Designing a minibinder for a TlpA family disulfide reductase

How can a small protein grip a surface made largely of loops, where oily side chains lie among glycines and polar groups? It has to cover the hydrophobic parts without burying hydrogen-bonding groups that lack a partner. The site here belongs to a TlpA family protein disulfide reductase from Actinomycetota, and the binder has 72 residues.

Target sequence: MLKRSLILLFVLAACAGPAADAGDPSGAVRGDLPQISFEEFEAILTGLEKPAVVNVWASWCIPCRAEAPLLNAAFERYGDQVVFIGVDVQDTQAGAREFLDEFGLPFVHYFDPNRDIANKLGGFGVPNTFFFAPGGELINSHLGILDERTLALNIDELLNLSP

Starting binder: GEFEVEMRLDSGKIYRFKVKEKKKNPKFKILKKQMKQFEENQKQIQEDPNFIENLEEPLKEFEVEIEESEEQ

Predicted starting complex, target first:
């Protein structure tokens, strides 16, 4: 009769979300950016119930560095309503990690060293930003440095398309 | 539809593109916007390594004429 109570305690402890928070407390070194196929990336967008902002960047890109504070501020403001995704192109993992350590941008970034994702999005050059409705329909894009007004107008348009 | 755009690269090379949509393609409008933005806002854009070669994928669905020259 006592064995059932012990099993329930282990199950509850094993299911606790704090394990995700404690997974790397000493991991000050940022891990490698995940690398996925375009098909996997497209499936992620298609599965979203929120609009998405996809930013194509590189650590060697001077104008990308110039706009990074704006993207960080936009994520702070809109990140609960809009999914932000980075795509790091033609870069090194070390360069990408150093860039993100410098600027923050605390959302997912995919490593795209050969532009397998970025080229199929239909973009070229950096920075390049793509605006997706919920479910992955491409609504708009912007090649070059974003300003606050342009970013806000595009995000407001996406939010107006949300059910 | 069709459009023309000139891209002036940091190397000093100049590429003039003429791009034509053989049949209606929803990607055409986005491509046109992106290439026009490069033409208009080049100082706000960083060229990726192998920039011209990387254009092959976005352009492969379209009829494209490319002229290359040097800036003097």

All structures and binding effects here are computed and would need confirming by experiment. Each trial mutates the baseline, the best design so far. Mutations are made together, so their separate effects are uncertain.

Problem 1. What do L31E in the binder's first helix and E47S in its interface loop do?

Solution. Computed binding goes down sharply. Binder Leu31 only grazes target Gly122 and Phe124, as binder Glu47 does target Trp60. The variant has no reliable docked structure, and such light contacts hardly explain why, though a charge beside Phe124 may be costly.

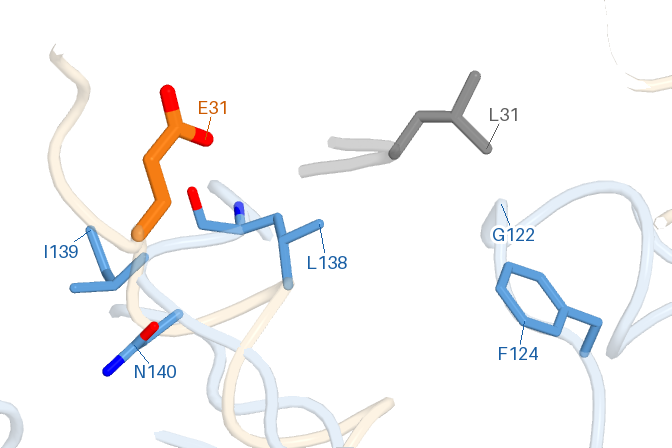
L31E near target Gly122 and Phe124, with the old side chain gray, the new one orange and target residues blue. In every panel, a dashed line is a polar contact in that particular model; a bond that most other predictions lack is treated as absent in the text.

Problem 2. How do K33H in the first helix and Q46E in the loop fare?

Solution. The variant ranks far worse, with no dependable placement. Binder Lys33 hydrogen-bonds to target Asn140 and the Ser141 backbone, which histidine may not reach. Glutamate puts a charge where binder Gln46 lies against target Trp60, Cys61 and Pro63.

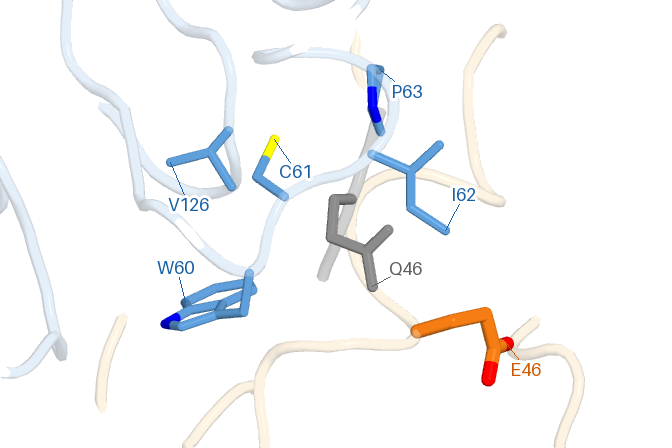
Q46E with target Trp60, Cys61, Pro63 and Val126.

Problem 3. What follows from P49E in the loop and E57A in the second helix?

Solution. This is a much poorer predicted binder, and its position is uncertain. Binder Pro49 rests on target Trp60 and Gln90, and replacing it may loosen the loop. Alanine offers less surface than binder Glu57 to target Asn119 and Lys120.

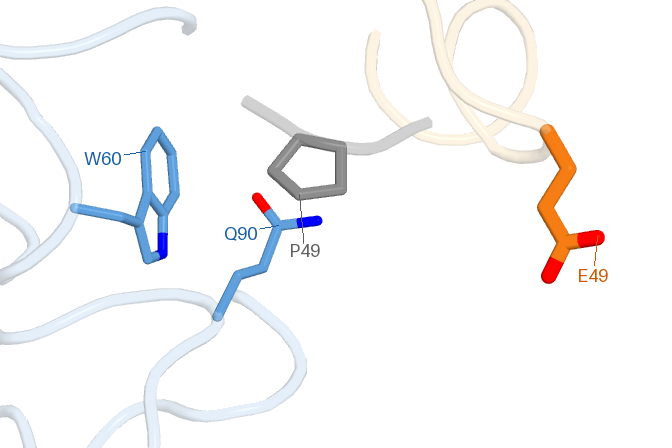
P49E with target Trp60 and Gln90.

Problem 4. What happens with Q46F in the loop and N54W in the second helix?

Solution. The pair is predicted to be strongly deleterious. Binder Gln46 forms a backbone hydrogen bond with target Val126, and binder Asn54 touches target Arg115. Bulky rings might disturb either contact, but no trustworthy complex emerges to show it.

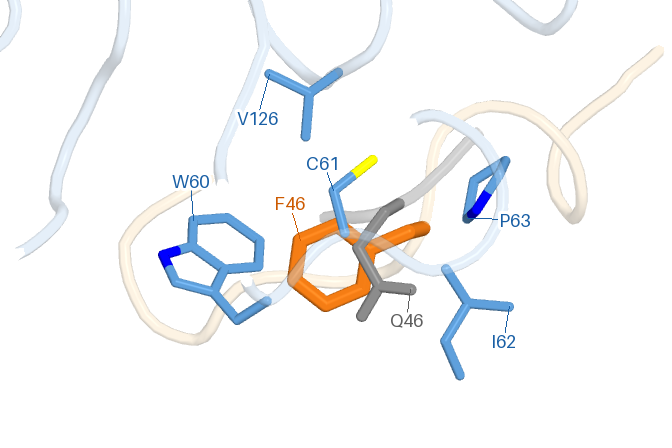
Q46F with target Trp60, Cys61, Pro63 and Val126.

Problem 5. How does a design with K33F and E57R, one in each helix, rank?

Solution. It is far inferior by the score and cannot be placed reliably. Phenylalanine cannot make the side-chain hydrogen bonds of binder Lys33, while arginine brings positive charge near target Lys120.

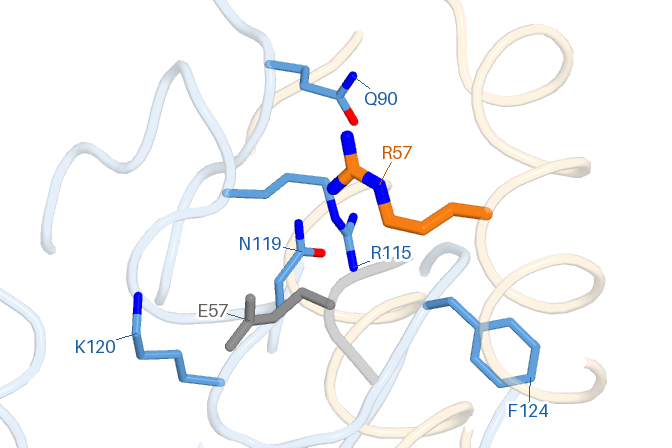
E57R with target Arg115, Asn119 and Lys120.

Problem 6. What is the effect of F38L in the first helix with E57M in the second?

Solution. Computed binding falls steeply, leaving the docking unresolved. Binder Phe38 touches both target Phe124 and Leu143, and leucine may fill that space less well. Methionine also removes the binder's negative charge near target Lys120.

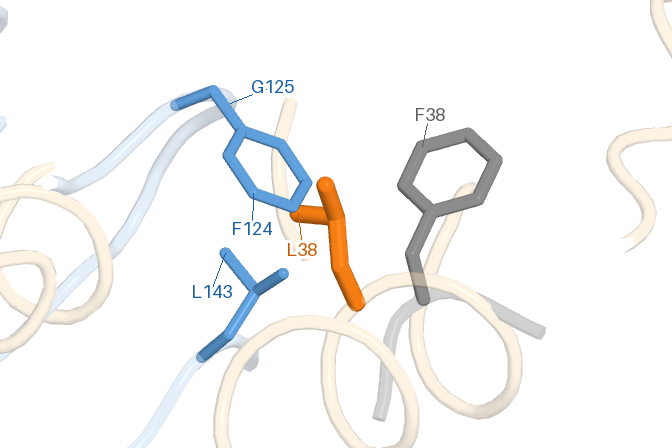
F38L with target Phe124, Gly125 and Leu143.

Problem 7. How do L55A and E57F, both in the second helix, compare with the baseline?

Solution. They rank far worse, without a credible binding arrangement. Alanine probably uncovers some of target Phe124, which binder Leu55 contacts. Phenylalanine replaces a charged side chain beside polar target Asn119 and Lys120.

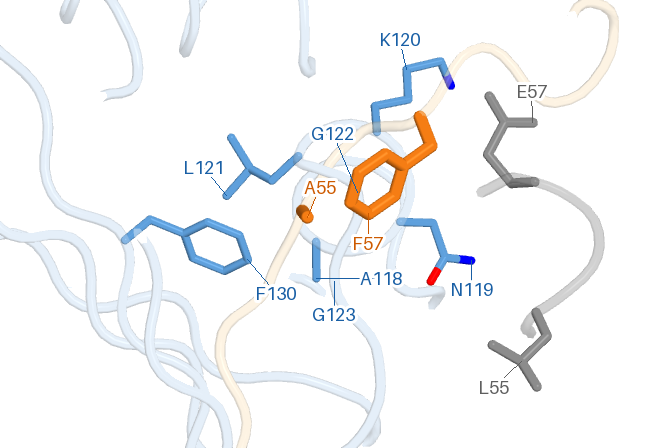
E57F and L55A with target Asn119, Lys120 and Gly122.

Problem 8. What comes of Q37F in the first helix and I45K in the loop?

Solution. The result is a far poorer predicted binder with no settled position. Phenylalanine cannot keep binder Gln37's hydrogen bond to the target Leu143 backbone. Lysine brings a charge to where binder Ile45 meets that leucine, a likely mismatch.

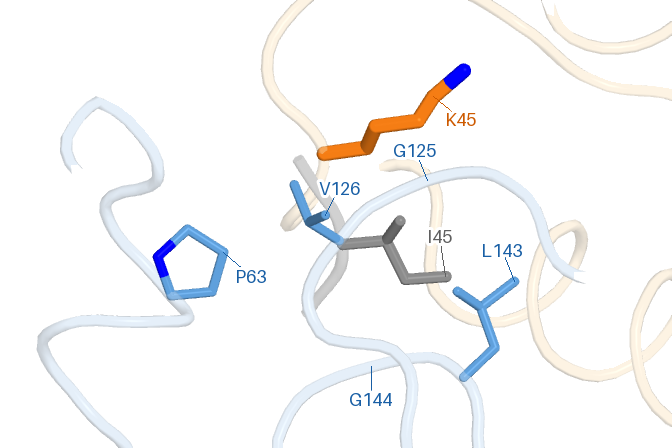
I45K with target Val126, Leu143 and Gly144.

Problem 9. What do I45V in the loop and F51G in the second helix do?

Solution. Computed binding drops heavily, and the docking is unreliable. Valine trims one carbon from the binder's contact with target Leu143. Glycine is the more drastic change, removing binder Phe51's ring from target Phe124 and possibly weakening the helix.

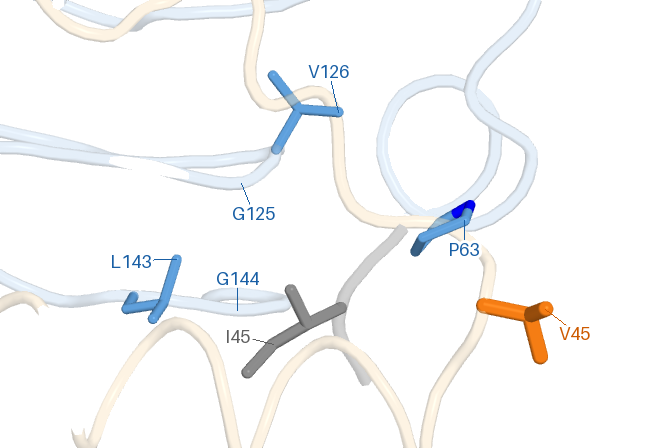
I45V with target Val126, Leu143 and Gly144.

Problem 10. How do K33P in the first helix and D48E in the loop fare?

Solution. They are predicted to be highly deleterious, with no convincing complex. Proline loses binder Lys33's hydrogen bonds and tends to break helices. Binder Asp48 forms a salt bridge with target Arg115 and a hydrogen bond to the Gly125 backbone, which longer glutamate may misalign.

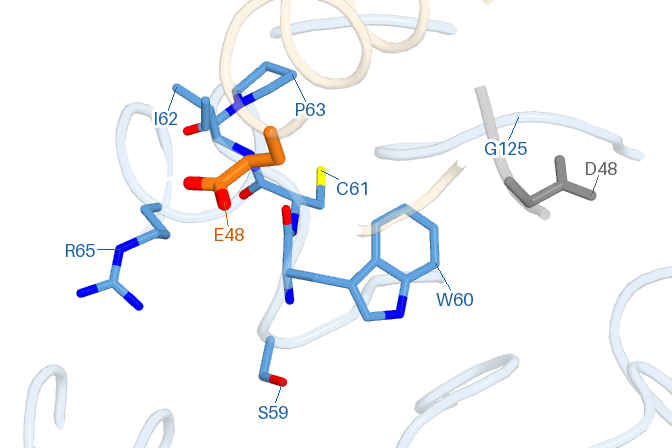
D48E with target Trp60, Arg65 and Gly125.

Problem 11. What follows from Q34Y in the first helix and P49R in the loop?

Solution. The variant ranks much worse and docks without confidence. Binder Gln34 touches target Phe124 and hydrogen-bonds to Asn128 and Ser141, where tyrosine may be too large. Arginine replaces the binder's rigid proline against target Trp60.

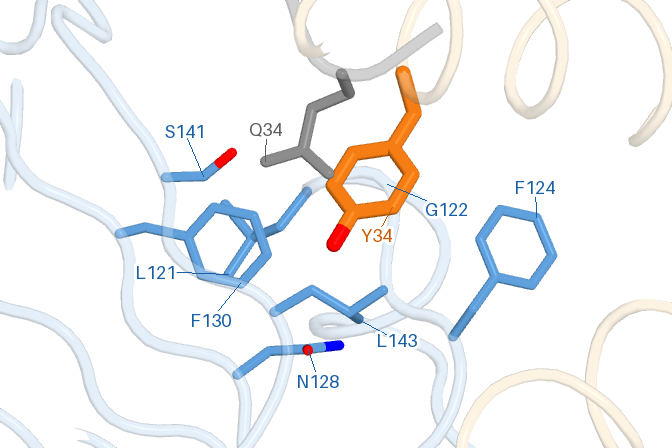
Q34Y with target Phe124, Asn128 and Ser141.

Problem 12. How does a design with I30L and P58V, one in each helix, rank?

Solution. It is far superior by the score and becomes the baseline. Binder Leu30 keeps the contact with target Leu138 and adds Asn140. Binder Val58 keeps target Gly122 and adds Asn119, although binder Glu57 leaves target Lys120. Broader packing may explain the gain, as may removing a proline from a helix.

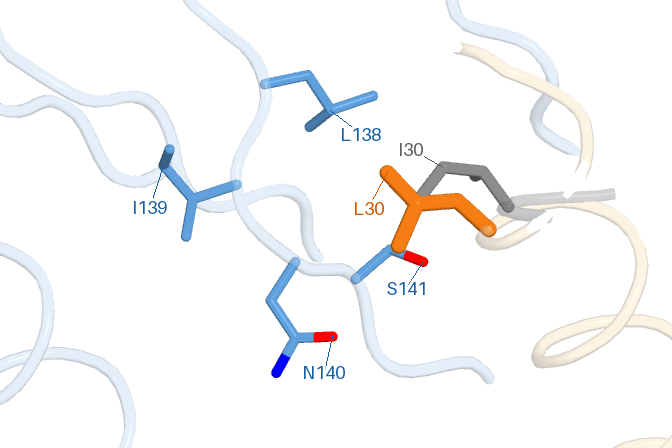
I30L with target Leu138, Asn140 and Ser141.

Problem 13. What happens with Q34N in the first helix and I45V in the loop?

Solution. Computed binding goes up, and both mutations are carried forward. Binder Asn34 keeps the hydrogen bond to target Ser141 but loses the one to Asn128, while binder Val45 still touches target Leu143. Binder Leu31 gains packing on target Gly122 and Phe124, as binder Met7 and Gln37 lose packing on target Phe124 and Leu143, respectively. Shorter side chains may let the helix settle differently. The result also suggests that F51G was the main liability in trial 9.

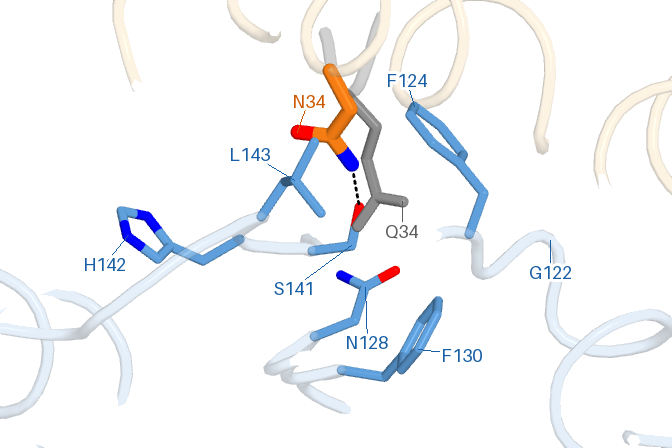
Q34N with target Phe124, Asn128, Ser141 and Leu143.

Problem 14. What is the effect of L31I and N41I, both in the first helix?

Solution. The pair is predicted to be beneficial and joins the baseline. Binder Ile41 trades a hydrogen bond to the target Leu143 backbone for packing on that residue, plausibly a good hydrophobic match. Binder Ile31 keeps target Gly122 but leaves Phe124. Binder Lys27, Leu30 and Gln46 gain packing on target Leu121, Ser141 and Val126, respectively. Against this, binder Gln46 loses a hydrogen bond to the target Trp60 backbone, and binder Asp48 stops packing on target Gln90 and Arg115.

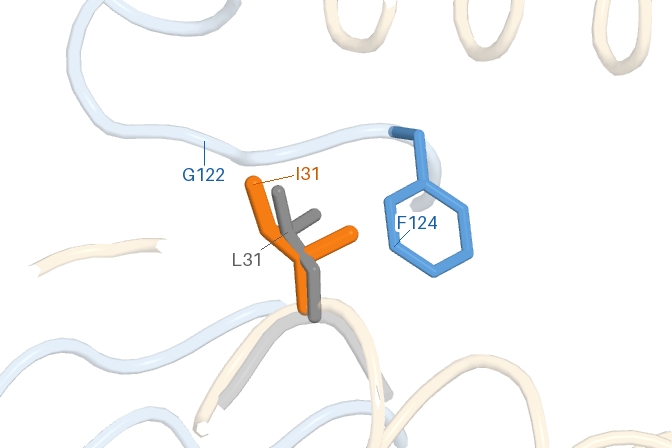
L31I with target Gly122 and Phe124.

Problem 15. How do N34Y in the first helix and V45Y in the loop compare with the baseline?

Solution. They rank far worse, with no dependable placement. Binder Asn34 and Val45 both lie against target Leu143, and two tyrosines may crowd it. The binder's hydrogen bond from Asn34 to target Ser141 is also at risk.

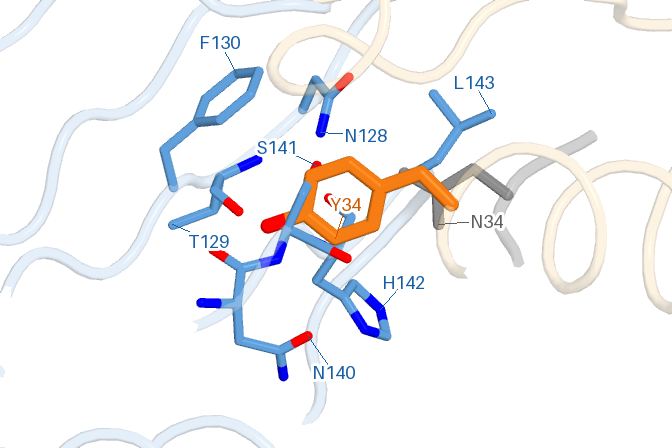
N34Y with target Asn128, Ser141 and Leu143.

Problem 16. What comes of I31Q in the first helix and V45F in the loop?

Solution. Computed binding goes down greatly, and the complex is uncertain. Glutamine puts a polar group where binder Ile31 covers target Gly122. Phenylalanine may overfill binder Val45's space beside target Leu143.

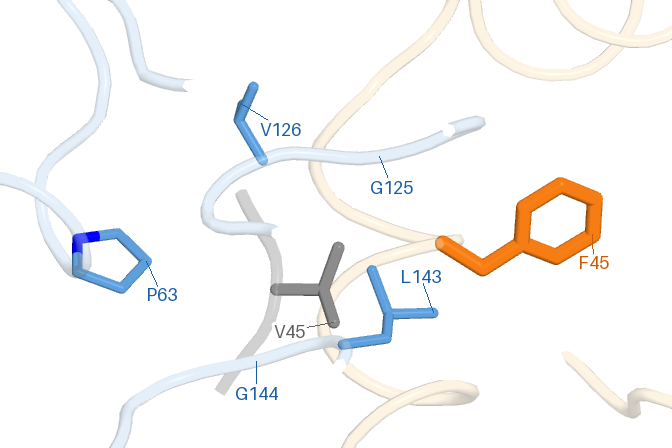
V45F with target Val126, Leu143 and Gly144.

Problem 17. What do Q44I at the end of the first helix and D48L in the loop do?

Solution. They give a much poorer predicted binder that cannot be docked reliably. Binder Gln44 touches target Gly144 and pairs backbones with Ile145, a geometry that branched isoleucine might distort. Leucine cannot reproduce binder Asp48's hydrogen bond to target Gln90.

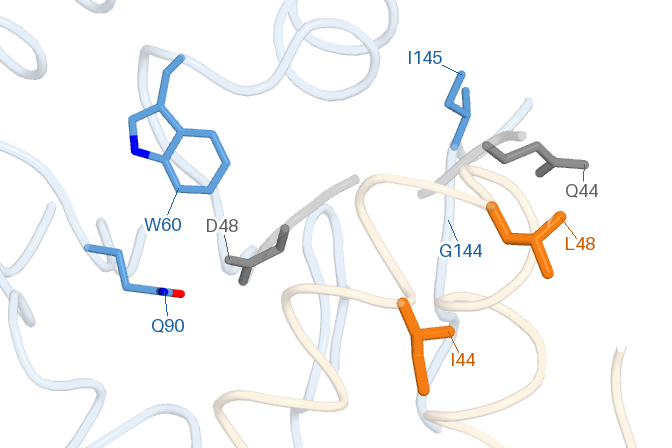
Q44I and D48L with target Gln90, Gly144 and Ile145.

The best design comes from trial 14 and carries I30L, L31I, Q34N, N41I, I45V and P58V. It ranks far better than the start, with a confidently predicted interface.

Final binder: GEFEVEMRLDSGKIYRFKVKEKKKNPKFKLIKKNMKQFEEIQKQVQEDPNFIENLEEVLKEFEVEIEESEEQ

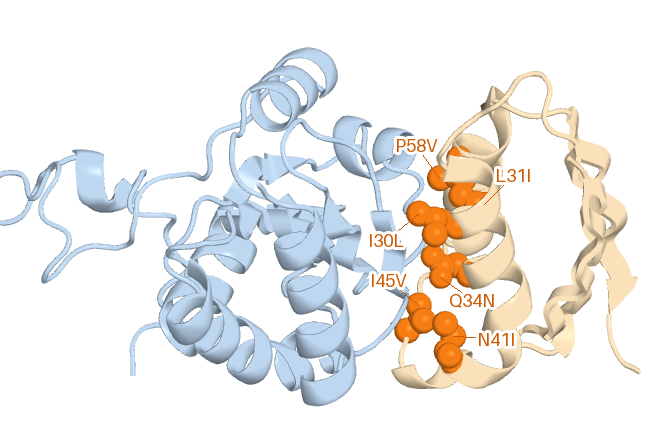
The whole final complex, with the target pale blue, the binder pale orange and side chains that differ from the start as orange spheres.

The predictions favor hydrophobic cover for target Phe124, supplied by binder Met35, Phe51, Leu55 and Val58, and for target Leu143, supplied by binder Ile41 and Val45. Modest aliphatic side chains also suit binder positions 30 and 31, beside target Leu138 and Gly122.

They also favor polar anchors: binder Lys33 and Asn34 at target Asn140 and Ser141, binder Asp48 and Asn54 at target Gln90, and binder Gln44 and Gln46 pairing backbones with target Ile145 and Val126.

With the caution that mutations were paired, the predictions argue against aromatic rings at binder positions 34, 45 and 46, polar or charged groups at 31 and 45, replacing Lys33, and shrinking the side chains that cover target Phe124 from positions 38, 51 and 55.